Shaping a nanobody against the sigma factor SigS

The surface that this nanobody covers on SigS, an RNA polymerase sigma factor from Cytophagales, is built mostly from helices, with a few loop residues. It mixes aromatic and aliphatic side chains with polar and charged ones. Every structure and every effect on binding described here is predicted by computation, and none is measured.

The target sequence, which may be one domain of the protein, is: MSFEKDFIKTIQEKSGIINSICSAYFPKLDDFKDARQDVILQLWRSFPTFRSESKISTWIYKVALNTIIAKSKKVQKHKLNEPISQAHIDQISSSTDLLADGTQEFTWLVSKLDDCDKGIFMLLVEGYTNKEIALILNLTATNVSTRLNRLKNKLKDRYLNEYK

The starting nanobody is: QVQLQESGGGLVEAGGSLRLSCLGSGLGGRQYTMGWFRQAPGKEREFVASIFTVLGIPNYADSVKGRFTISRDNAKNTVYLQMSSLKPEDTAVYYCAGSSPNSPRVWGQGTQVTVSS

Here is the predicted structure of the unmutated complex.
């Protein structure tokens, strides 16, 4: 199997991870497409050296999150006061229950978090430990623990207030 | 890929208790939220309870608060619904549901709960 075919198969099998990260940070369609292309390019560039000890999903999370956070900082630096649009809110809240559309619900929940907390939450959902999260995001384990405590409170309040 | 299997339903007298279980299999994605819905004959499916699996944060419909408790065993990928002080209006088919960031929501086949007066 050619090197290119192996890479394409890998990305196709893990496209859900890539799409979830990109949509959480860049919900507008054009920005999402640009972010996804940047992530795929960075994955391609690092694919030759990836054949190390890490799991393929861990490698994808590390490359994708670091690429996206760097890109988000550029957008945030030039931010024109663009909160999540009503169209995105409408897309997220297409149902009256919290479990009507898992993909839309997940995107909505993550959209309320800052960039670092988005990364922490996505990795937590995938079963990474605080130490693993810290390594992936270049944070201290203490910082991860502190942010997780605040995240629990934010999500508890948000989840309970939005349920009706 | 991911499949949810409910169990623990049955017939119970009003005031009684039941424990429902929902086992997840086919580990194509982890569920960040799992929960229960119910559907009585001729009615729309309604939310009962949910839990953020990794954070352990439960949420309940007003009609079941104080009577039902949701919990999860992360090691077994299983969610439990402990139902107490059951009423005839709790009679319904109970469906387990799970949400994943990488795939659409999945539903179980349902388990019947019948509460006799």
């Amino acid at each position: 199997m050619s090197f290119e075919k192996d890479f394409i198969k890998t990305i196709q099998e893990k496209s859900g991870i890539i799409n979830s990260i990109c949509s959480a940070y860049f919900p507008k369609l054009d920005d999402f497409k640009d972010a996804r292309q940047d992530v795929i390019l960075q994955l391609w560039r690092s694919f030759p050296t990836f054949r190390s000890e890490s799991k393929i999903s861990t490698w994808i999370y590390k490359v994708a999150l670091n690429t996206i956070i760097a890109k988000s900082k550029k957008v945030q630096k030039h931010k024109l006061n663009e909160p999540i649009s009503q169209a995105h809110i409408d897309q997220i809240s297409s149902s009256t229950d919290l479990l009507a559309d898992g993909t839309q619900e997940f995107t909505w929940l993550v959209s309320k978090l800052d960039d670092c907390d988005k990364g922490i939450f996505m990795l937590l959902v995938e079963g990474y430990t605080n130490k693993e999260i810290a390594l992936i995001l270049n944070l201290t384990a203490t910082n991860v623990s502190t942010r997780l405590n605040r995240l629990k409170n934010k999500l508890k309040d948000r989840y309970l207030n939005e349920y009706k | 890929q991911v499949q949810l299997q409910e169990s623990g339903g049955g017939l119970v007298e009003a005031g009684g208790s039941l424990r429902l279980s929902c086992l997840g299999s086919g580990l194509g994605g982890r569920q960040y939220t799992m929960g229960w819905f119910r559907q009585a004959p001729g009615k729309e499916r309604e939310f009962v309870a949910s839990i953020f699996t990794v954070l352990g944060i439960p949420n309940y419909a007003d009609s079941v608060k104080g009577r039902f408790t949701i919990s999860r065993d992360n090691a077994k990928n299983t969610v439990y619904l402990q139902m107490s002080s059951l009423k005839p209006e709790d009679t319904a088919v109970y469906y387990c549901a799970g949400s994943s960031p990488n795939s659409p929501r999945v539903w179980g086949q349902g388990t019947q709960v019948t509460v006799s007066s």

Residues are numbered sequentially along each chain, without an antibody numbering scheme. A script chooses the substitutions, and each trial applies them to the baseline, meaning the best design so far. The starting nanobody has no reliable placement on the target.

What does R30Y do in CDR1, the first of the binder's recognition loops? It is predicted to impair binding. A flexible, positive side chain becomes an aromatic one, but neither version settles into a trustworthy pose, so contacts cannot explain the result. The starting design remains the baseline.

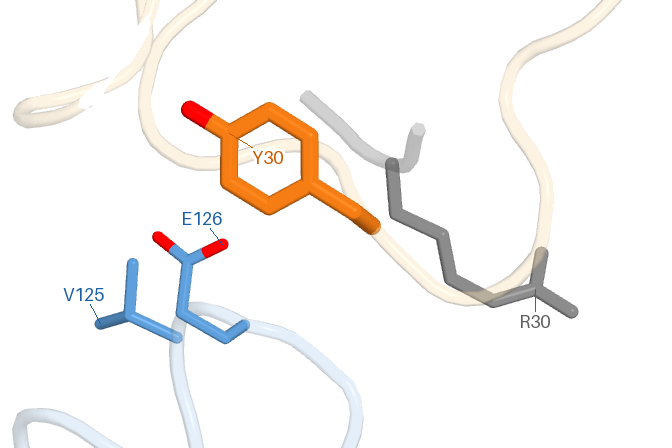
R30Y near target V125 and E126, with the old binder laid onto the new pose, the old side chain gray, the new one orange and target residues blue. Only one of the repeated predictions is pictured each time, with dashes for its possible hydrogen bonds; a bond that most other predictions lack is treated as absent in the text.

How does R105I fare in CDR3? The variant ranks lower and is dropped. Isoleucine replaces a charge with a branched hydrocarbon, and the binder's position stays too uncertain to say what either residue touches.

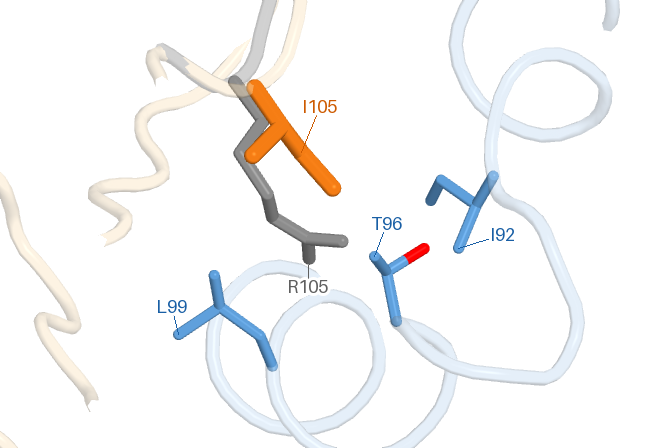
R105I with target I92, T96 and L99, the old binder laid onto the new pose.

What about L55R in CDR2 together with P101H in CDR3? Predicted binding is weaker, and neither is kept. One substitution adds a charge and the other removes proline's backbone restraint, but their effects cannot be separated, and there is no dependable interface to inspect.

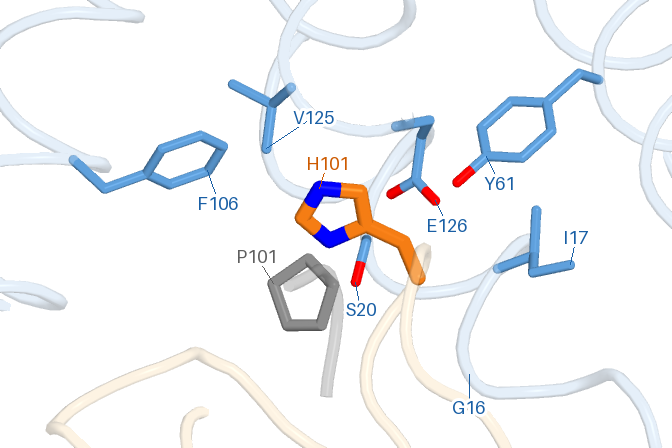
P101H with target residues including S20, Y61, F106 and E126, the old binder laid onto the new pose.

What happens when R105W puts a large aromatic group in CDR3? The design is inferior by the score. Both hydrophobic replacements fall behind arginine, which suggests that charge or polarity is useful here, although the pose is still too doubtful to identify a partner. The binder keeps R105.

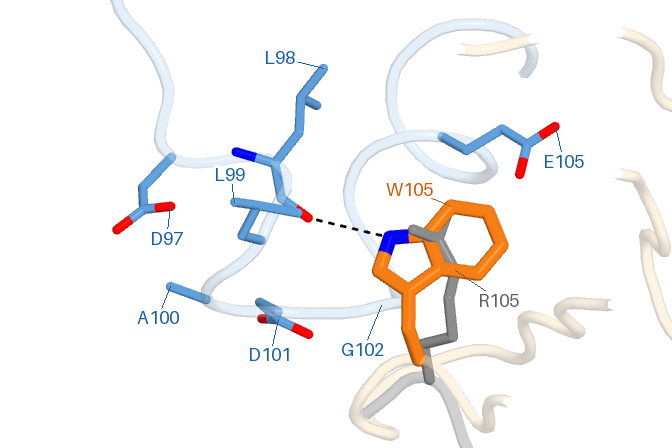
R105W beside the target stretch from D97 to G102, and E105.

How does the binder respond to S100G in CDR3? It ranks lower, so serine stays. Glycine removes a hydroxyl and may loosen the loop, but with no credible placement before or after, the cause is unknown.

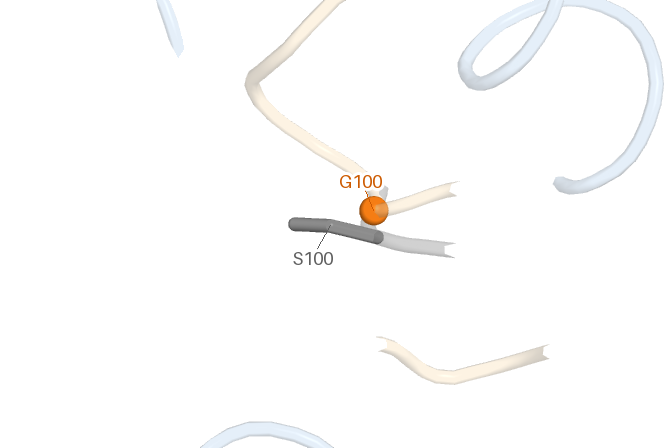
S100G, with no target residue close enough to be drawn.

What comes of I57W in CDR2? It is predicted to improve binding and becomes the baseline. Where the isoleucine design could not be placed reliably, the new tryptophan lies against target K152, L155, K156 and Y159. Its broad ring plausibly suits this helical face, where leucine, tyrosine and the hydrocarbon stems of the lysines all offer nonpolar surface.

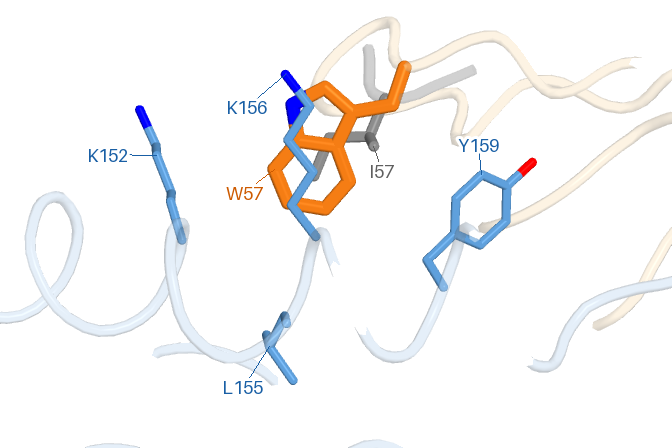
I57W with target K152, L155, K156 and Y159.

Does N102S in CDR3 make a difference? The ranking is essentially unchanged, and the baseline stands. The binder's asparagine rests against target G16 and I17 and hydrogen bonds to S20, Y61 and E126, whereas serine keeps only the G16 contact. Meanwhile, binder S50 and R105 gain packing against target Y163. Those gains may offset the loss, or the hydrogen bonds may be worth little more than the bonds to water that replace them.

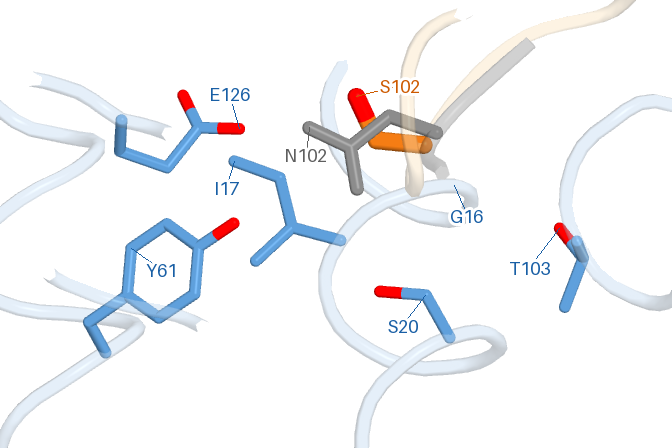
N102S with target G16, I17, S20, Y61, T103 and E126.

What follows from combining W57Y in CDR2 with R105H in CDR3? Predicted binding is much weaker, and the pair is discarded. In the baseline, binder W57 covers the target helix from K152 to Y159, and binder R105 forms a salt bridge with target E105. The variant has no reliable pose at all. Tyrosine offers a smaller ring system, and histidine is shorter than arginine and mostly neutral, so either or both could be responsible.

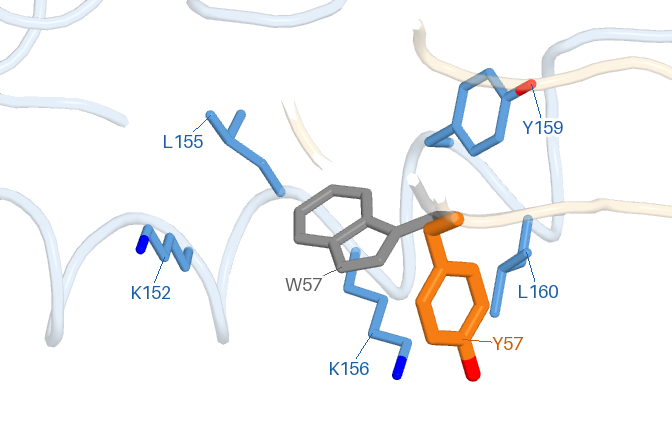
W57Y with target K152, L155, K156, Y159 and L160, the variant laid onto the earlier design's pose.

Where does P104G in CDR3 leave the design? It ranks higher, and the substitution is carried forward. Proline sits against target A100, while glycine only grazes target G102. That light contact hardly explains the gain. Perhaps a freer backbone lets the loop fit the surface more comfortably.

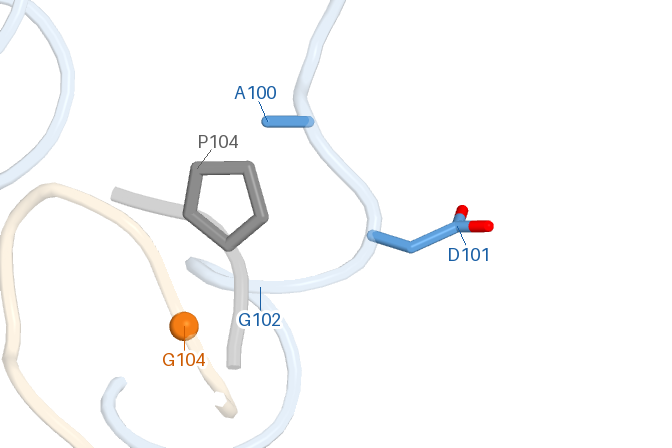
P104G with target A100, D101 and G102.

And P58T, which replaces a proline in CDR2? Predicted binding stays about level, so the binder retains P58. Both side chains merely brush target L160, which suggests that this position contributes little directly to the interface.

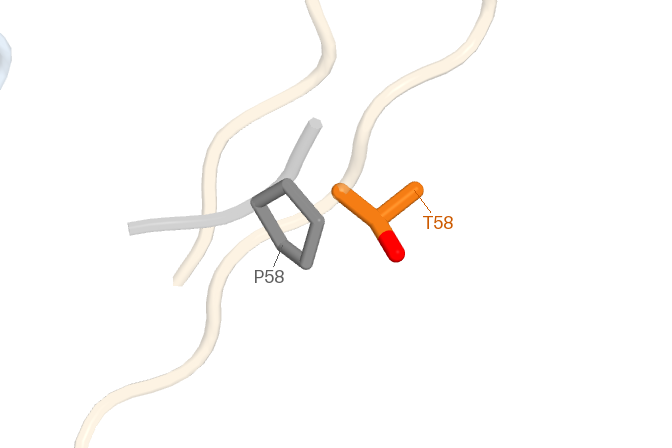
P58T, with no target residue near enough to be shown.

What is the effect of T33Y in CDR1? The variant is superior by the score and takes over as the baseline. Like threonine, tyrosine contacts target Y159 and Y163, but its ring probably covers these aromatic neighbours better. New hydrogen bonds also appear elsewhere: from binder Y32 to target Y163, from the backbone of binder W57 to target Y159, and from binder R105 to the backbone of target K164. Part of the benefit may therefore come from how the surrounding interface settles.

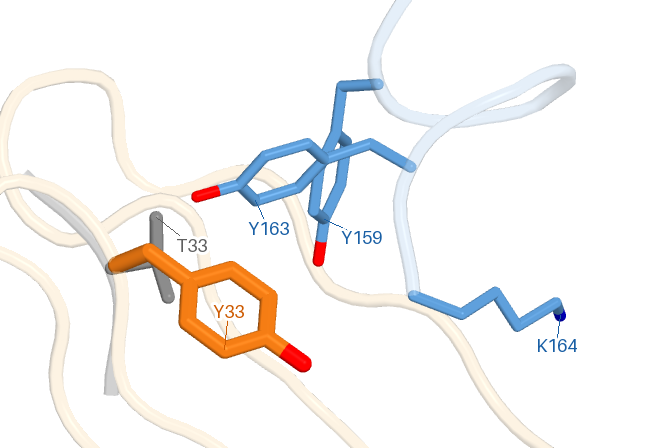
T33Y with target Y159, Y163 and K164.

How do F52L in CDR2 and P101R in CDR3 perform together? The pair is predicted to improve binding, and both join the baseline. At binder position 52, phenylalanine touches target L109, F121 and Y159. Leucine keeps only Y159 and adds a hydrogen bond to it through its own backbone. Binder V54 and L55 now meet target F121, and binder Y32 gains a hydrogen bond to the backbone of target F106.

At binder position 101, proline rests on target F106 and V125. Arginine preserves that packing, extends it to target S20 and M122, hydrogen bonds to Y61 and to both the side chain and backbone of S20, and forms a salt bridge with E126. A hydrocarbon stem with a charged tip seems well matched to this mixed patch, though the trial cannot assign the gain to either substitution alone.

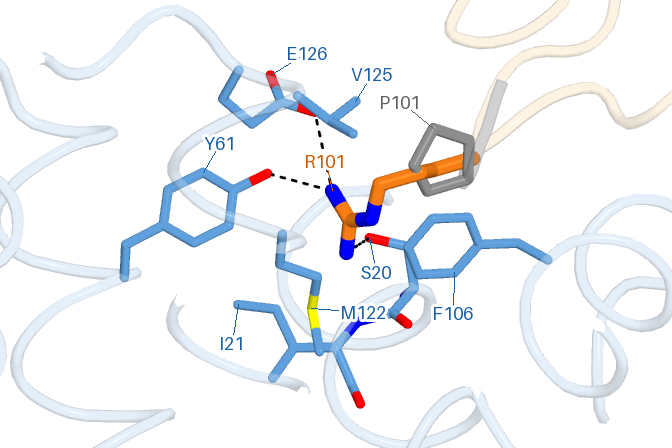
P101R with target S20, I21, Y61, F106, M122, V125 and E126.

What if Y33V places a small branched residue in CDR1? The design ranks lower, and tyrosine stays. Valine still reaches target Y163 but loses tyrosine's contact with target Y159. Binder L55 also leaves target F121, and binder R105 loses its bond to the backbone of target K164. A new hydrogen bond from binder Y32 to target E105 apparently does not compensate. Together with the threonine comparison, this suggests that position 33 benefits from a large ring.

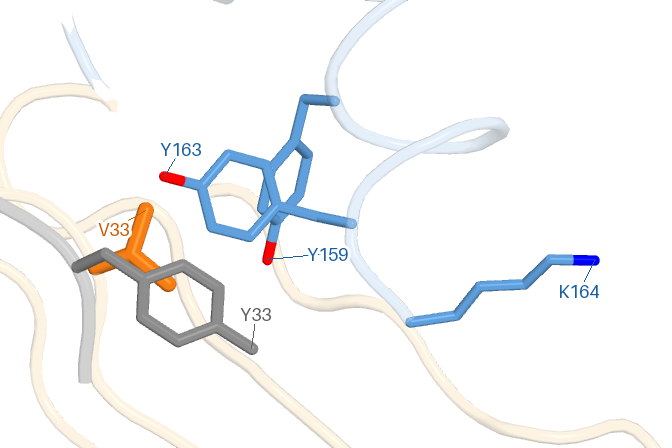
Y33V with target Y159, Y163 and K164.

Next door in CDR1, what does Y32L do? It is predicted to impair binding severely and is not kept. The binder's tyrosine nestles among target F106, L109, V125 and Y163, hydrogen bonding to Y163 and the backbone of F106. Leucine retains only the packing against F106. Further away, binder N59 and R105 lose their hydrogen bonds to the target backbone at L160 and K164, respectively. Hydrophobic character alone appears insufficient here.

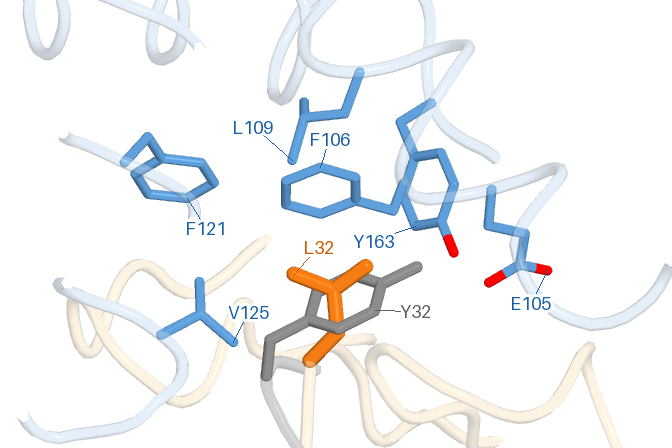
Y32L with target E105, F106, L109, F121, V125 and Y163.

How does a polar substitution at the same position, Y32N, compare? It is far inferior by the score, and the baseline keeps Y32. With tyrosine's contacts around target F106 and Y163 removed, the binder can no longer be placed with confidence. Asparagine can form hydrogen bonds but lacks the ring and the reach. Taken with the leucine result, this suggests that the site needs tyrosine's combination of a broad nonpolar face and a polar tip.

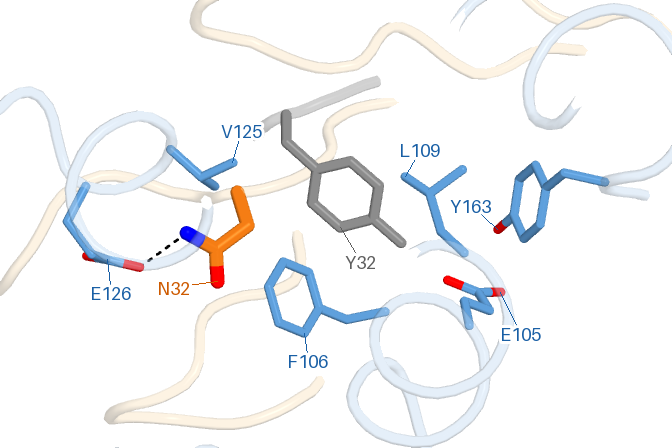
Y32N with target E105, F106, L109, V125, E126 and Y163.

What does N102S do now that its CDR3 neighbour is R101? Again the ranking hardly moves, and asparagine is retained. In this baseline, binder N102 hydrogen bonds only to target S20, and serine makes no lasting contact with the target. A level result in both settings suggests that these asparagine bonds are dispensable.

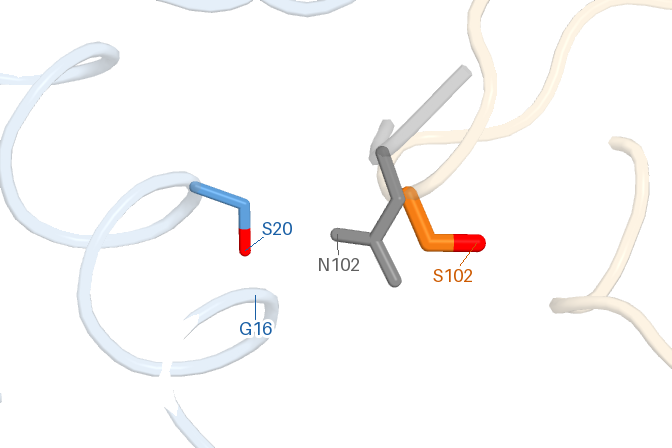
N102S with target G16 and S20.

What about S103G, one step along CDR3? Predicted binding is about the same, leaving the baseline as it is. Serine and glycine each just skim target G102. Binder N102 loses its hydrogen bond to target S20, another sign that this bond may matter little.

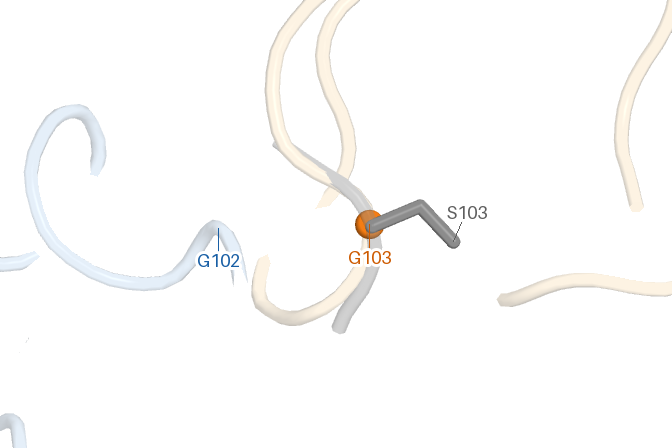
S103G with target G102.

The best design overall carries T33Y, F52L, I57W, P101R and P104G. It ranks far higher than the starting nanobody, and its interface is predicted with confidence.

Its sequence is: QVQLQESGGGLVEAGGSLRLSCLGSGLGGRQYYMGWFRQAPGKEREFVASILTVLGWPNYADSVKGRFTISRDNAKNTVYLQMSSLKPEDTAVYYCAGSSRNSGRVWGQGTQVTVSS

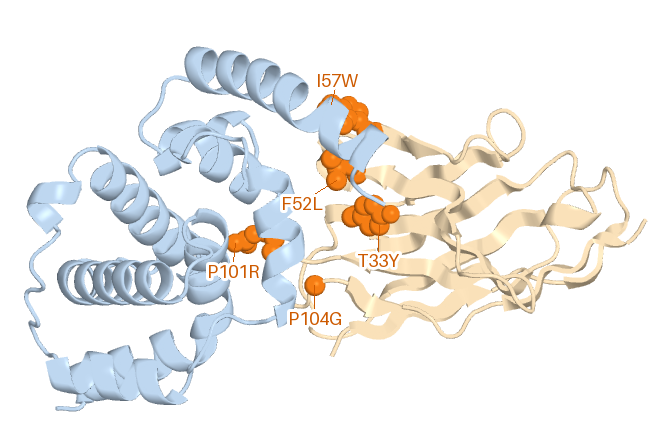
The whole final complex, with the target pale blue, the binder pale orange and the side chains that differ from the start as orange spheres.

So what does this target want from a binder? The predictions favor aromatic side chains against its nonpolar helical surfaces. The clearest case is tyrosine at binder position 32, which combines packing and hydrogen bonding between target F106 and Y163. Tyrosine at binder position 33 spans target Y159 and Y163, and tryptophan at 57 covers the target helix from K152 to Y159. Around them, binder L52 meets target Y159, binder V54 and L55 meet target F121, and the binder's framework residues F37 and F47 lie against target K164.

In CDR3, the favored design has long, positive side chains facing the target's glutamates, with binder R101 at target E126 and binder R105 at target E105. R101 is supported only in combination with L52. Glycine is preferred to proline at binder position 104, where the final model shows a backbone-to-backbone hydrogen bond with target G102. Binder positions 58, 102 and 103 tolerate the substitutions tried.

The predictions argue against hydrophobic replacements for binder R105 and against R30Y, S100G and the L55R and P101H pair, though all of these are tested only on a design without a reliable pose. Within the modelled interface, the changes to avoid are shrinking binder Y33 and, above all, pairing W57Y with R105H or trading binder Y32 for a smaller side chain without its ring.